Interviewer: The target is NAD kinase from Gammaproteobacteria: MFKTIGVFGKFQDASVEAPVKALAQHLEQKGLRVKLGHTTAAEITRELPQELLHDAMHVDIDLAIVIGGDGTMLHVARKMADVQVPVVGVNRGRLGFLTDIPLNNMLSEIDQILRGEYSIEHRMMLDVTVRRGDEALYHQSALNDIVIGRHALEKLISWQVEVDQQFVTSARSDGVIIATPTGSTAYALSAGGAIMHPGTDVISMVPVSPHTLSNRPITLPASSVLSFTIHNRTENCAHVSSDGLIGYSLVGDETVEIKRSSHSVKLVHTRSYNYFAMLRAKLGWGSEQETR

The starting minibinder is: DKALKEFIKNAEEYLDKAEDDIEELDDEEEAEEIREDLADELEDLRELAAAIFEKRGGKGKDIKKFLKRILLQAEFFVRYKMAEFRGLLRAR

Folding the sequences together gives this model.
Amino acid sequence: MFKTIGVFGKFQDASVEAPVKALAQHLEQKGLRVKLGHTTAAEITRELPQELLHDAMHVDIDLAIVIGGDGTMLHVARKMADVQVPVVGVNRGRLGFLTDIPLNNMLSEIDQILRGEYSIEHRMMLDVTVRRGDEALYHQSALNDIVIGRHALEKLISWQVEVDQQFVTSARSDGVIIATPTGSTAYALSAGGAIMHPGTDVISMVPVSPHTLSNRPITLPASSVLSFTIHNRTENCAHVSSDGLIGYSLVGDETVEIKRSSHSVKLVHTRSYNYFAMLRAKLGWGSEQETR
Amino acid sequence: DKALKEFIKNAEEYLDKAEDDIEELDDEEEAEEIREDLADELEDLRELAAAIFEKRGGKGKDIKKFLKRILLQAEFFVRYKMAEFRGLLRAR
Repeated sequence: MFKTIGVFGKFQDASVEAPVKALAQHLEQKGLRVKLGHTTAAEITRELPQELLHDAMHVDIDLAIVIGGDGTMLHVARKMADVQVPVVGVNRGRLGFLTDIPLNNMLSEIDQILRGEYSIEHRMMLDVTVRRGDEALYHQSALNDIVIGRHALEKLISWQVEVDQQFVTSARSDGVIIATPTGSTAYALSAGGAIMHPGTDVISMVPVSPHTLSNRPITLPASSVLSFTIHNRTENCAHVSSDGLIGYSLVGDETVEIKRSSHSVKLVHTRSYNYFAMLRAKLGWGSEQETR
Repeated sequence: DKALKEFIKNAEEYLDKAEDDIEELDDEEEAEEIREDLADELEDLRELAAAIFEKRGGKGKDIKKFLKRILLQAEFFVRYKMAEFRGLLRAR
């Protein structure tokens, strides 16, 4: 039974502020404690070098309700996975992959959840660890993807990958995306990756603008451990990002290890959840009428 | 102070480039959501840059390094969001 509810959103936005207030009042009238969170994007942006991470927010909630788009939901969900708090997303009128509850049904859908009429879907995450020899230099998790990419004005990066200590390929490209099924509809999609149902236990590796056409995306078992090395000579030629946030700048002597995280996001669904309806809506598949 | 002003200028240039791409969209509702996401992220980055600038006295060299990192993050975030959107369009 939920007792303390975190409500997250960018409430400075009028399209978010009023729904947040209405939800908070509704929950308080039901005798629940409500905590309002500021935007998770600001907190994740503060994940620059560790000496600046002293402001990490202590989360003492048992359910997180996010009002906003997939970007806001992504950042809140990642934080909630660290403390294993379930999350539910409410969209602002435009359906998201992670925000399937429409705003105009928000209170009734939340009441279903409070009555125990919900299910939890576990969305896998990835862990990235950057090492130099045996020393771990950086660690982070991602719900969508890990990207090893070049900086905007730098040359293509030369990278090599091993999977479970077996050589796979070497390539020159703008980068490489390692995506979860959840992330298959994000950056990986534009780079040519397949859409992967979030219930599948796989990891996708998608080169970004590879120099040769022979470098195709590859789908791997979720148990795979990927190990990347960069062969560029220029300092700070590449970066490692998690869910769109750069966390580490590579100098070329590091190994980047990527594998399934031991933590997953607990995504809350009501009976109204329908993955394929959401996919059709986002992609326009199965439209009743063709444009003639 | 100069470093912060340079950060703001460069972030605005990234927004201008993104706006050119957004203007070519044929889905106004998606275009507006992307604009909101970009504006929100860049505002968050501006706030972080200001906070780091206020701590400059204790780690001057580190402050410049962190501001450069934040600028690279802003540039990458714009590319990431635009790629995500273009991928969805191609899948239609």

Designer: All the structures and outcomes here are model predictions, untested by experiment.

Interviewer: What does E12Q do to the starting binder?

Designer: Computed binding goes up. The substitution removes a negative charge from the binder's first helix, but neither side chain has a steady contact with the target. Far away, binder R92 gains a hydrogen bond to the backbone of target K282. Nothing local explains the improvement. This design becomes the template, the basis for further substitutions.

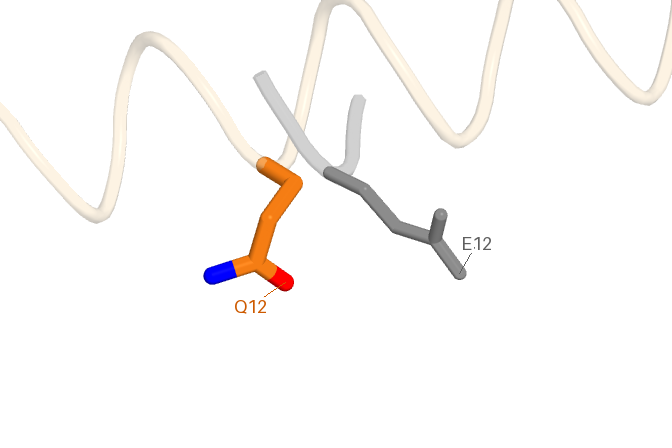
E12Q, with no target residue near enough to draw; close-ups show the old side chain in gray, the new in orange and target residues in blue. Only one of the repeated predictions is pictured each time, with dashes for its possible hydrogen bonds; the text goes by what most predictions agree on, which may be fewer bonds.

Interviewer: What about L88I/R92L?

Designer: The predicted effect is negative, so the template stays. In the binder's third helix, L88 rests against target F97 and L283, whereas isoleucine reaches only L283. At the binder's tip, leucine keeps R92's contact with target L283 and adds G284, but cannot replace its hydrogen bonds to the K282 and L283 backbone. Either loss could matter.

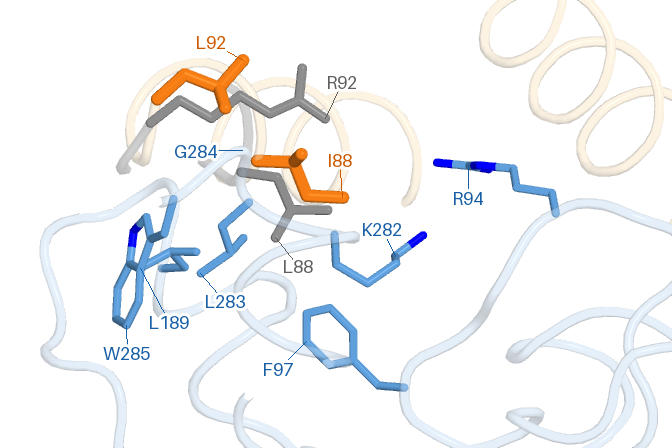
L88I/R92L, with target residues including F97, K282, L283 and G284.

Interviewer: And L72A/E84Q, both in the third helix?

Designer: Computed binding goes down, and neither is kept. Binder L72 lies against target H151, while the smaller alanine only grazes I246. Glutamine at 84 touches target A186 just as glutamate does. The lost leucine contact is a plausible cause, though the pair cannot establish that.

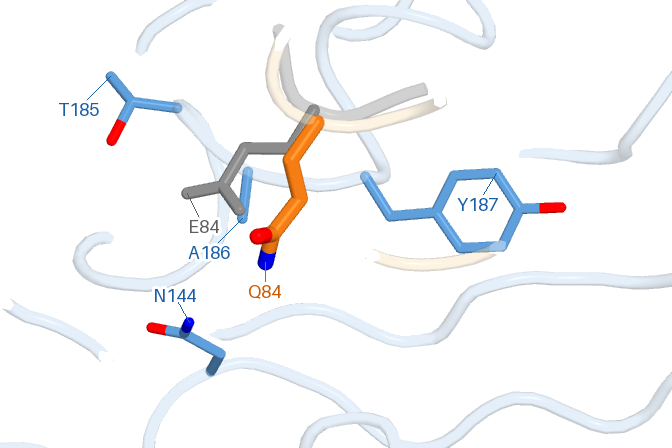
E84Q beside target N144, T185, A186 and Y187.

Interviewer: Suppose the only substitution is E84D.

Designer: Its predicted effect is negative, leaving E84 in place. Aspartate has the same charge and still meets target A186. Being a carbon shorter, it may position that charge less comfortably, but the contacts show no clear cause.

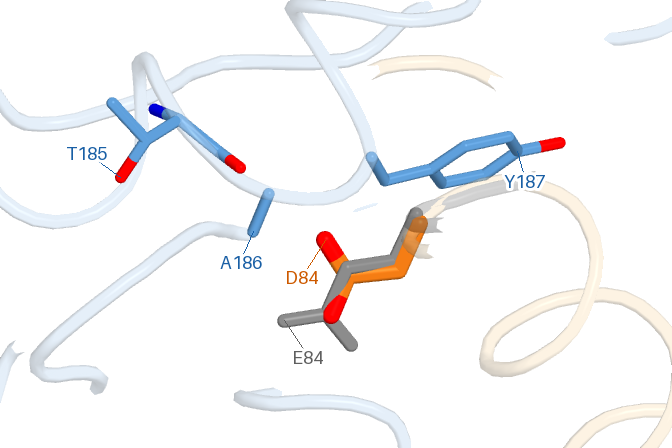
E84D with target T185, A186 and Y187.

Interviewer: How does G87Y/L88T fare?

Designer: Computed binding goes down sharply, and the pair is dropped. In the template, binder G87 sits lightly against target L189 and S190, and L88 covers F97 and L283. The new design cannot be placed reliably, so its contacts are unknown. Tyrosine may crowd the glycine's spot, or small, polar threonine may suit the hydrophobic patch poorly.

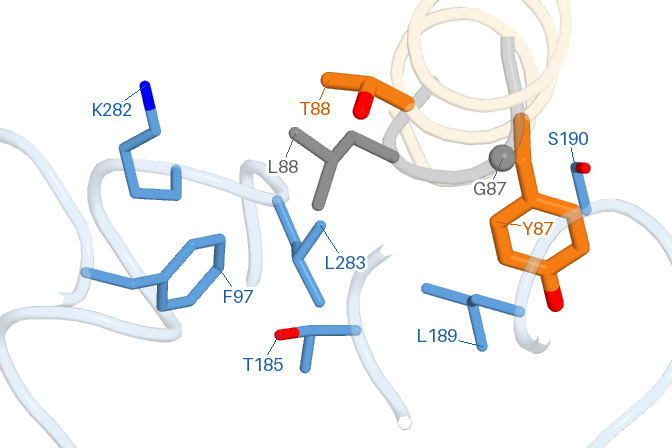
G87Y/L88T, with target residues including F97, L189, S190 and L283.

Interviewer: What happens with G87P alone?

Designer: The predicted effect is negative, and glycine stays. Again the binding arrangement is too uncertain to read. Proline lacks the backbone NH that a helix needs, and its ring adds bulk near target L189 and S190. Limited room would fit both replacements at 87, but that is an inference.

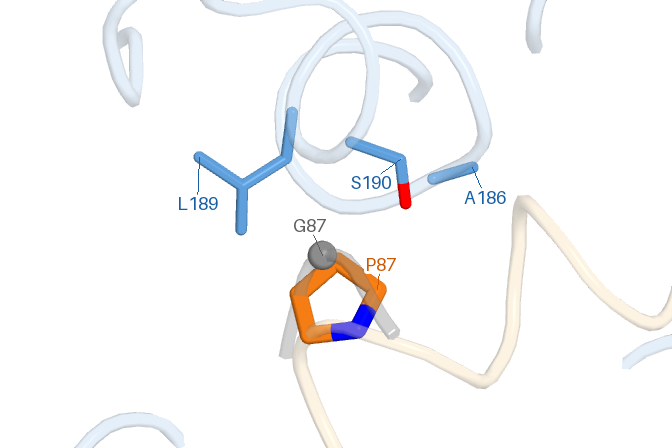
G87P near target A186, L189 and S190.

Interviewer: What comes of F77Y?

Designer: Computed binding goes up, making this the new template. Binder F77, in the third helix, only brushes target G244. Tyrosine keeps that light contact and also reaches G71. Its hydroxyl may suit the exposed backbone around these glycines, although such faint contacts are thin evidence.

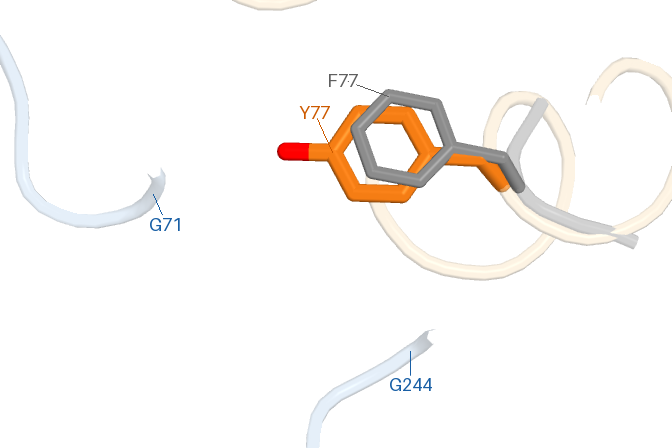
F77Y with target G71 and G244.

Interviewer: Take E36M/E84W next.

Designer: The predicted effect is roughly neutral, so the template is unchanged. In the binder's second helix, E36 forms salt bridges with the target's R92 and R94; methionine merely leans on that R92. Tryptophan at 84 keeps target A186, adds D70 and L74, and hydrogen-bonds to the T185 backbone. Gains and losses may cancel, but neither is isolated.

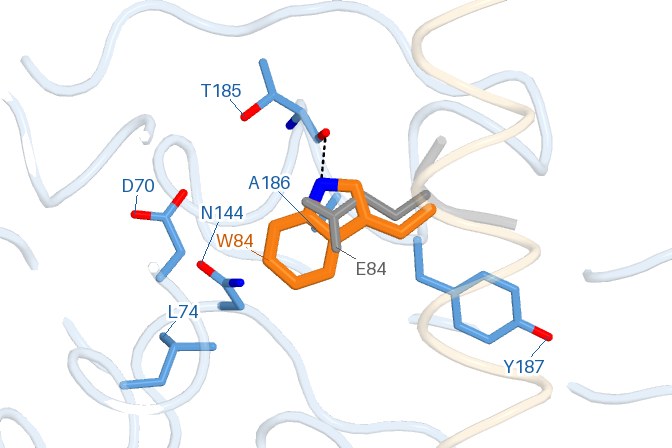
E84W, with target residues including D70, L74, T185 and A186.

Interviewer: What does the binder's R92L do by itself?

Designer: Computed binding goes down a long way, so arginine remains. Leucine touches target L283 and G284 but loses arginine's hydrogen bond to the L283 backbone. Elsewhere, salt bridges from binder E30 to target K282 and binder E36 to target R92 disappear. Hydrophobic contact alone seems insufficient at the tip.

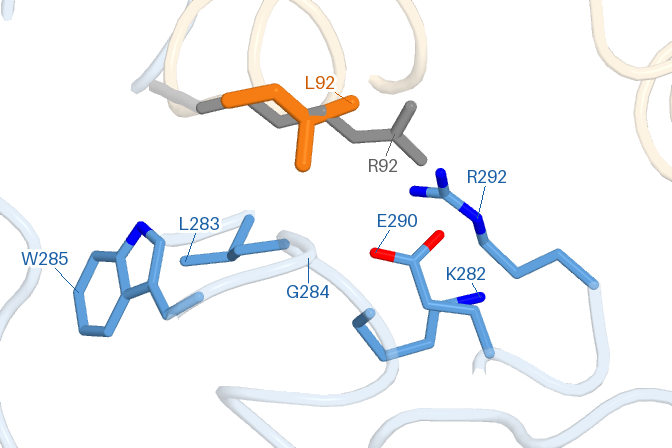
Binder R92L, with target residues including K282, L283, G284 and W285.

Interviewer: And the pair E24D/F76Y?

Designer: Here the predicted effect is positive, and both enter the template. Binder F76, in the third helix, nestles against target H239, S241, G244 and I246. Tyrosine preserves all of that and adds a hydrogen bond to S241. Position 24, in the first helix, has no steady contact either way, while binder D37 gains a hydrogen bond to the target's G71 backbone. The hydroxyl is a tempting explanation, but the credit cannot be divided.

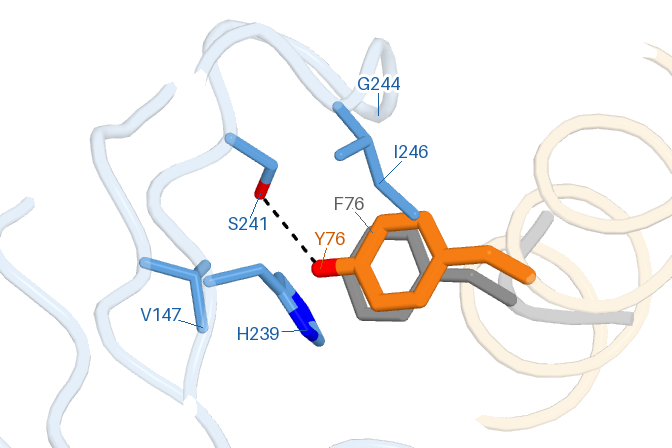
F76Y among target V147, H239, S241, G244 and I246.

Interviewer: How about I52L/R92W?

Designer: The predicted effect is strongly negative, and both are discarded. In the template, second-helix I52 only skims target L48 and P49, while binder R92 bonds to the target's K282 backbone and lies against L283. No dependable arrangement emerges for the new design. Losing arginine is the suspect, given R92L, but I52L may contribute.

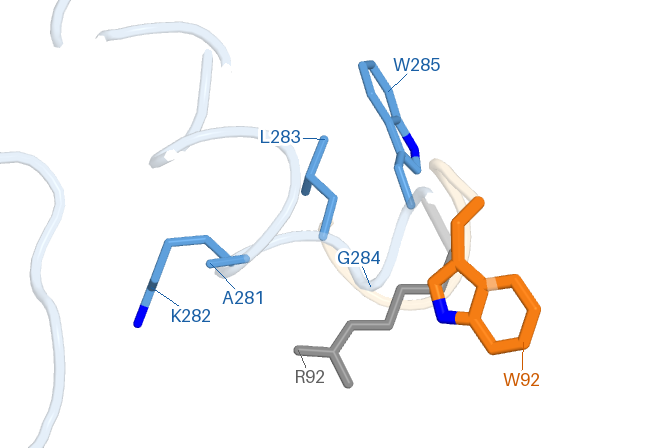
Binder R92W, with target residues including K282, L283 and G284.

Interviewer: What if the binder takes R92H?

Designer: Computed binding goes down, so the template keeps arginine. Histidine hydrogen-bonds to the backbone of target K282 and L283 and touches L283 and G284, which looks at least as good as arginine. Hydrogen bonding therefore seems not to be the whole story. Arginine's length or positive charge may matter, since leucine, tryptophan and mostly neutral histidine cannot match them.

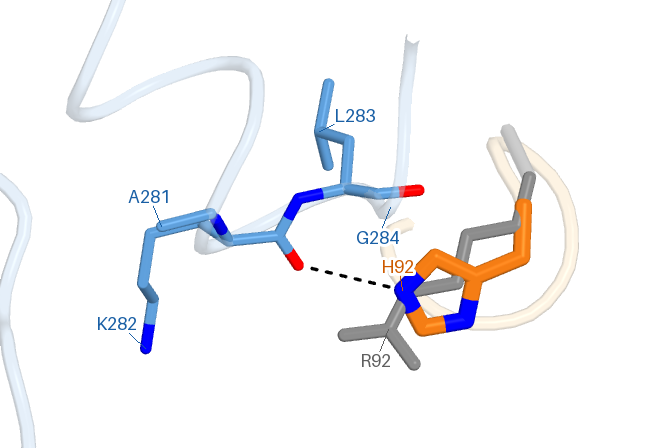
Binder R92H beside target A281, K282, L283 and G284.

Interviewer: What is the result of L25A/Y76F?

Designer: The predicted effect is positive, and this becomes the template. Binder L25, in the loop after the first helix, has no steady target contact; alanine just reaches target R94. Phenylalanine at 76 gives up the bond to target S241 but keeps the same ring contacts.

The binder also shifts. Its Q12 now meets target A41 and hydrogen-bonds to T45, while its E30 loses target K282 and its E32 and E33 leave R94. Trimming the leucine may let the first helix settle against the target, though that is not isolated. The hydroxyl at 76 appears dispensable in this arrangement.

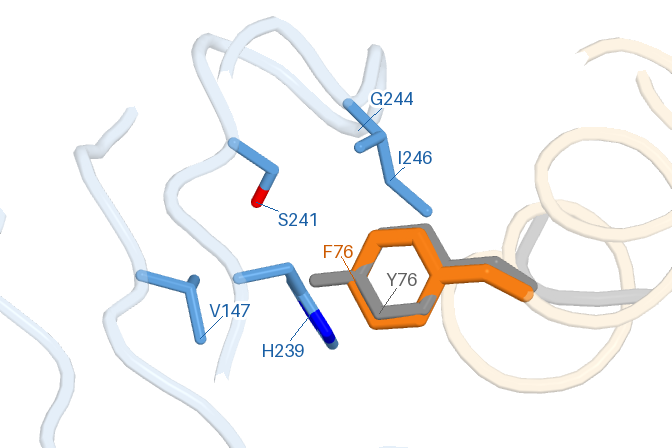
Y76F with target V147, H239, S241, G244 and I246.

Interviewer: What does I34V change?

Designer: Computed binding stays about level, and the template stands. Neither side chain at this second-helix position has a steady target contact. Elsewhere, binder D16 gains hydrogen bonds to target K10 and A41, while binder E19 loses one to T72. Removing a methyl group here seems to matter little.

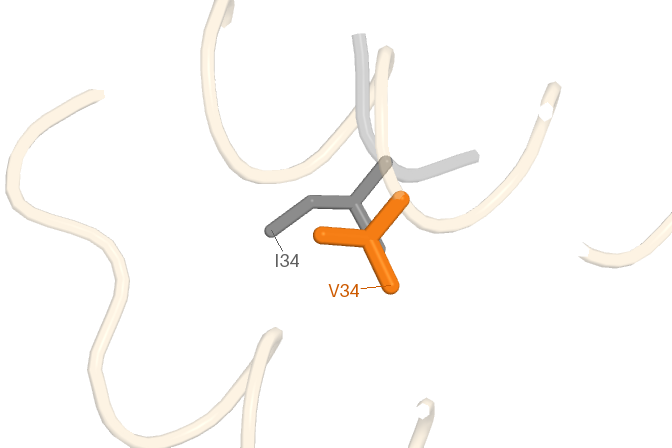
I34V, with no target residue near enough to draw.

Interviewer: And E19K/E75D?

Designer: Computed binding goes down steeply, and neither is carried forward. Binder E19, in the first helix, forms a salt bridge with target K10, rests on G71 and hydrogen-bonds to T72 and H75. Lysine holds none of these, the binder shifts, and its Q12 loses target A41 and T45. Binder position 75 only grazes target A152 with either acid. Reversing the charge beside K10 is the likelier cause, though the substitutions come together.

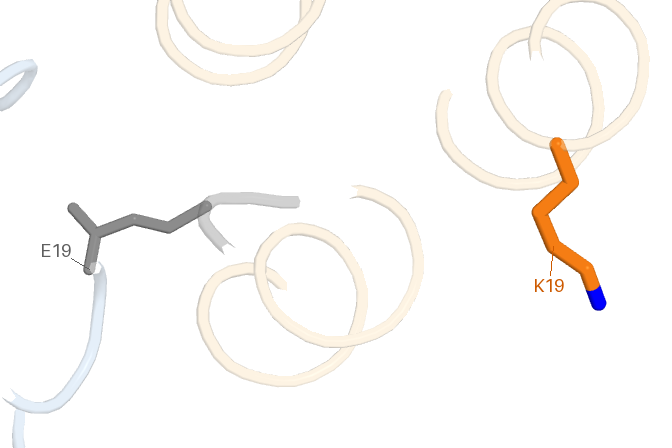
E19K, with the old binder overlaid on the new pose and no target residue near enough to draw.

Interviewer: How does L15M/E84Q turn out?

Designer: The predicted effect is about neutral, so the template holds. First-helix L15 contacts target I44, and methionine adds A42. Glutamine at 84 still touches target A186. Meanwhile, binder Q12 loses target T45, and binder D20 loses its salt bridge to target R92. The result suggests that the charge at 84 is not essential.

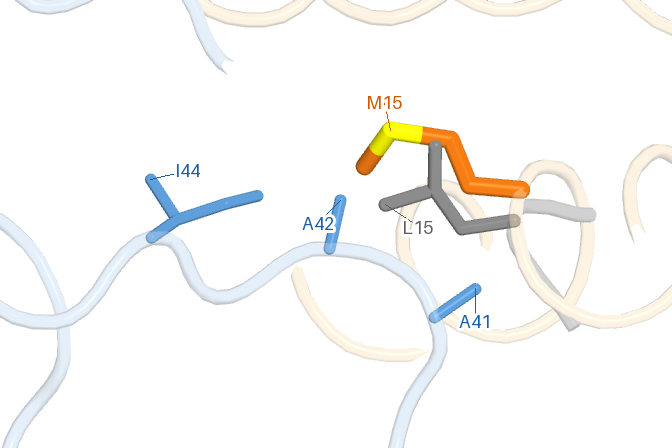
L15M beside target A41, A42 and I44.

Interviewer: Which design is best overall?

Designer: The template carrying E12Q/E24D/L25A/F77Y, with position 76 back to phenylalanine. Its computed binding is far above the starting design's, and its interface is predicted with confidence: DKALKEFIKNAQEYLDKAEDDIEDADDEEEAEEIREDLADELEDLRELAAAIFEKRGGKGKDIKKFLKRILLQAEFYVRYKMAEFRGLLRAR

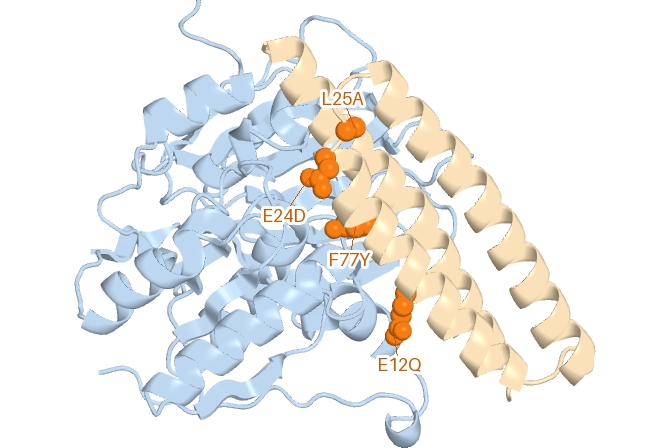
The whole final complex, with the target pale blue, the binder pale orange and side chains that differ from the start as orange spheres.

Interviewer: What does this target want from a binder?

Designer: The predictions favor an acidic edge along the binder's first helix and the following loop. Binder E19 and D20 pair with target K10, D20 and D24 with target R92, and D26 with R94. Nearby, binder Q12 hydrogen-bonds to target T45, and hydrophobic L15, F66 and I70 cover the target's I44 and T45. Alanine at binder position 25 accompanies this arrangement.

On the third helix, they favor aromatic rings: F76 against target H239 and I246, Y77 hydrogen-bonded to target H75, and Y80 bonded to target D145 and lying against Y187. Binder Q73 and R90, never varied, bond to the target's backbone. Toward the tip, the preference is for glycine at 87, leucine at 88 against target F97 and L189, and arginine at 92 beside target K282 and L283.

The predictions argue against replacing that arginine, putting proline at 87 or shortening E84 to aspartate. On evidence from paired substitutions only, they also discourage a positive charge at 19, bulk at 87, and trimming L72 or replacing L88.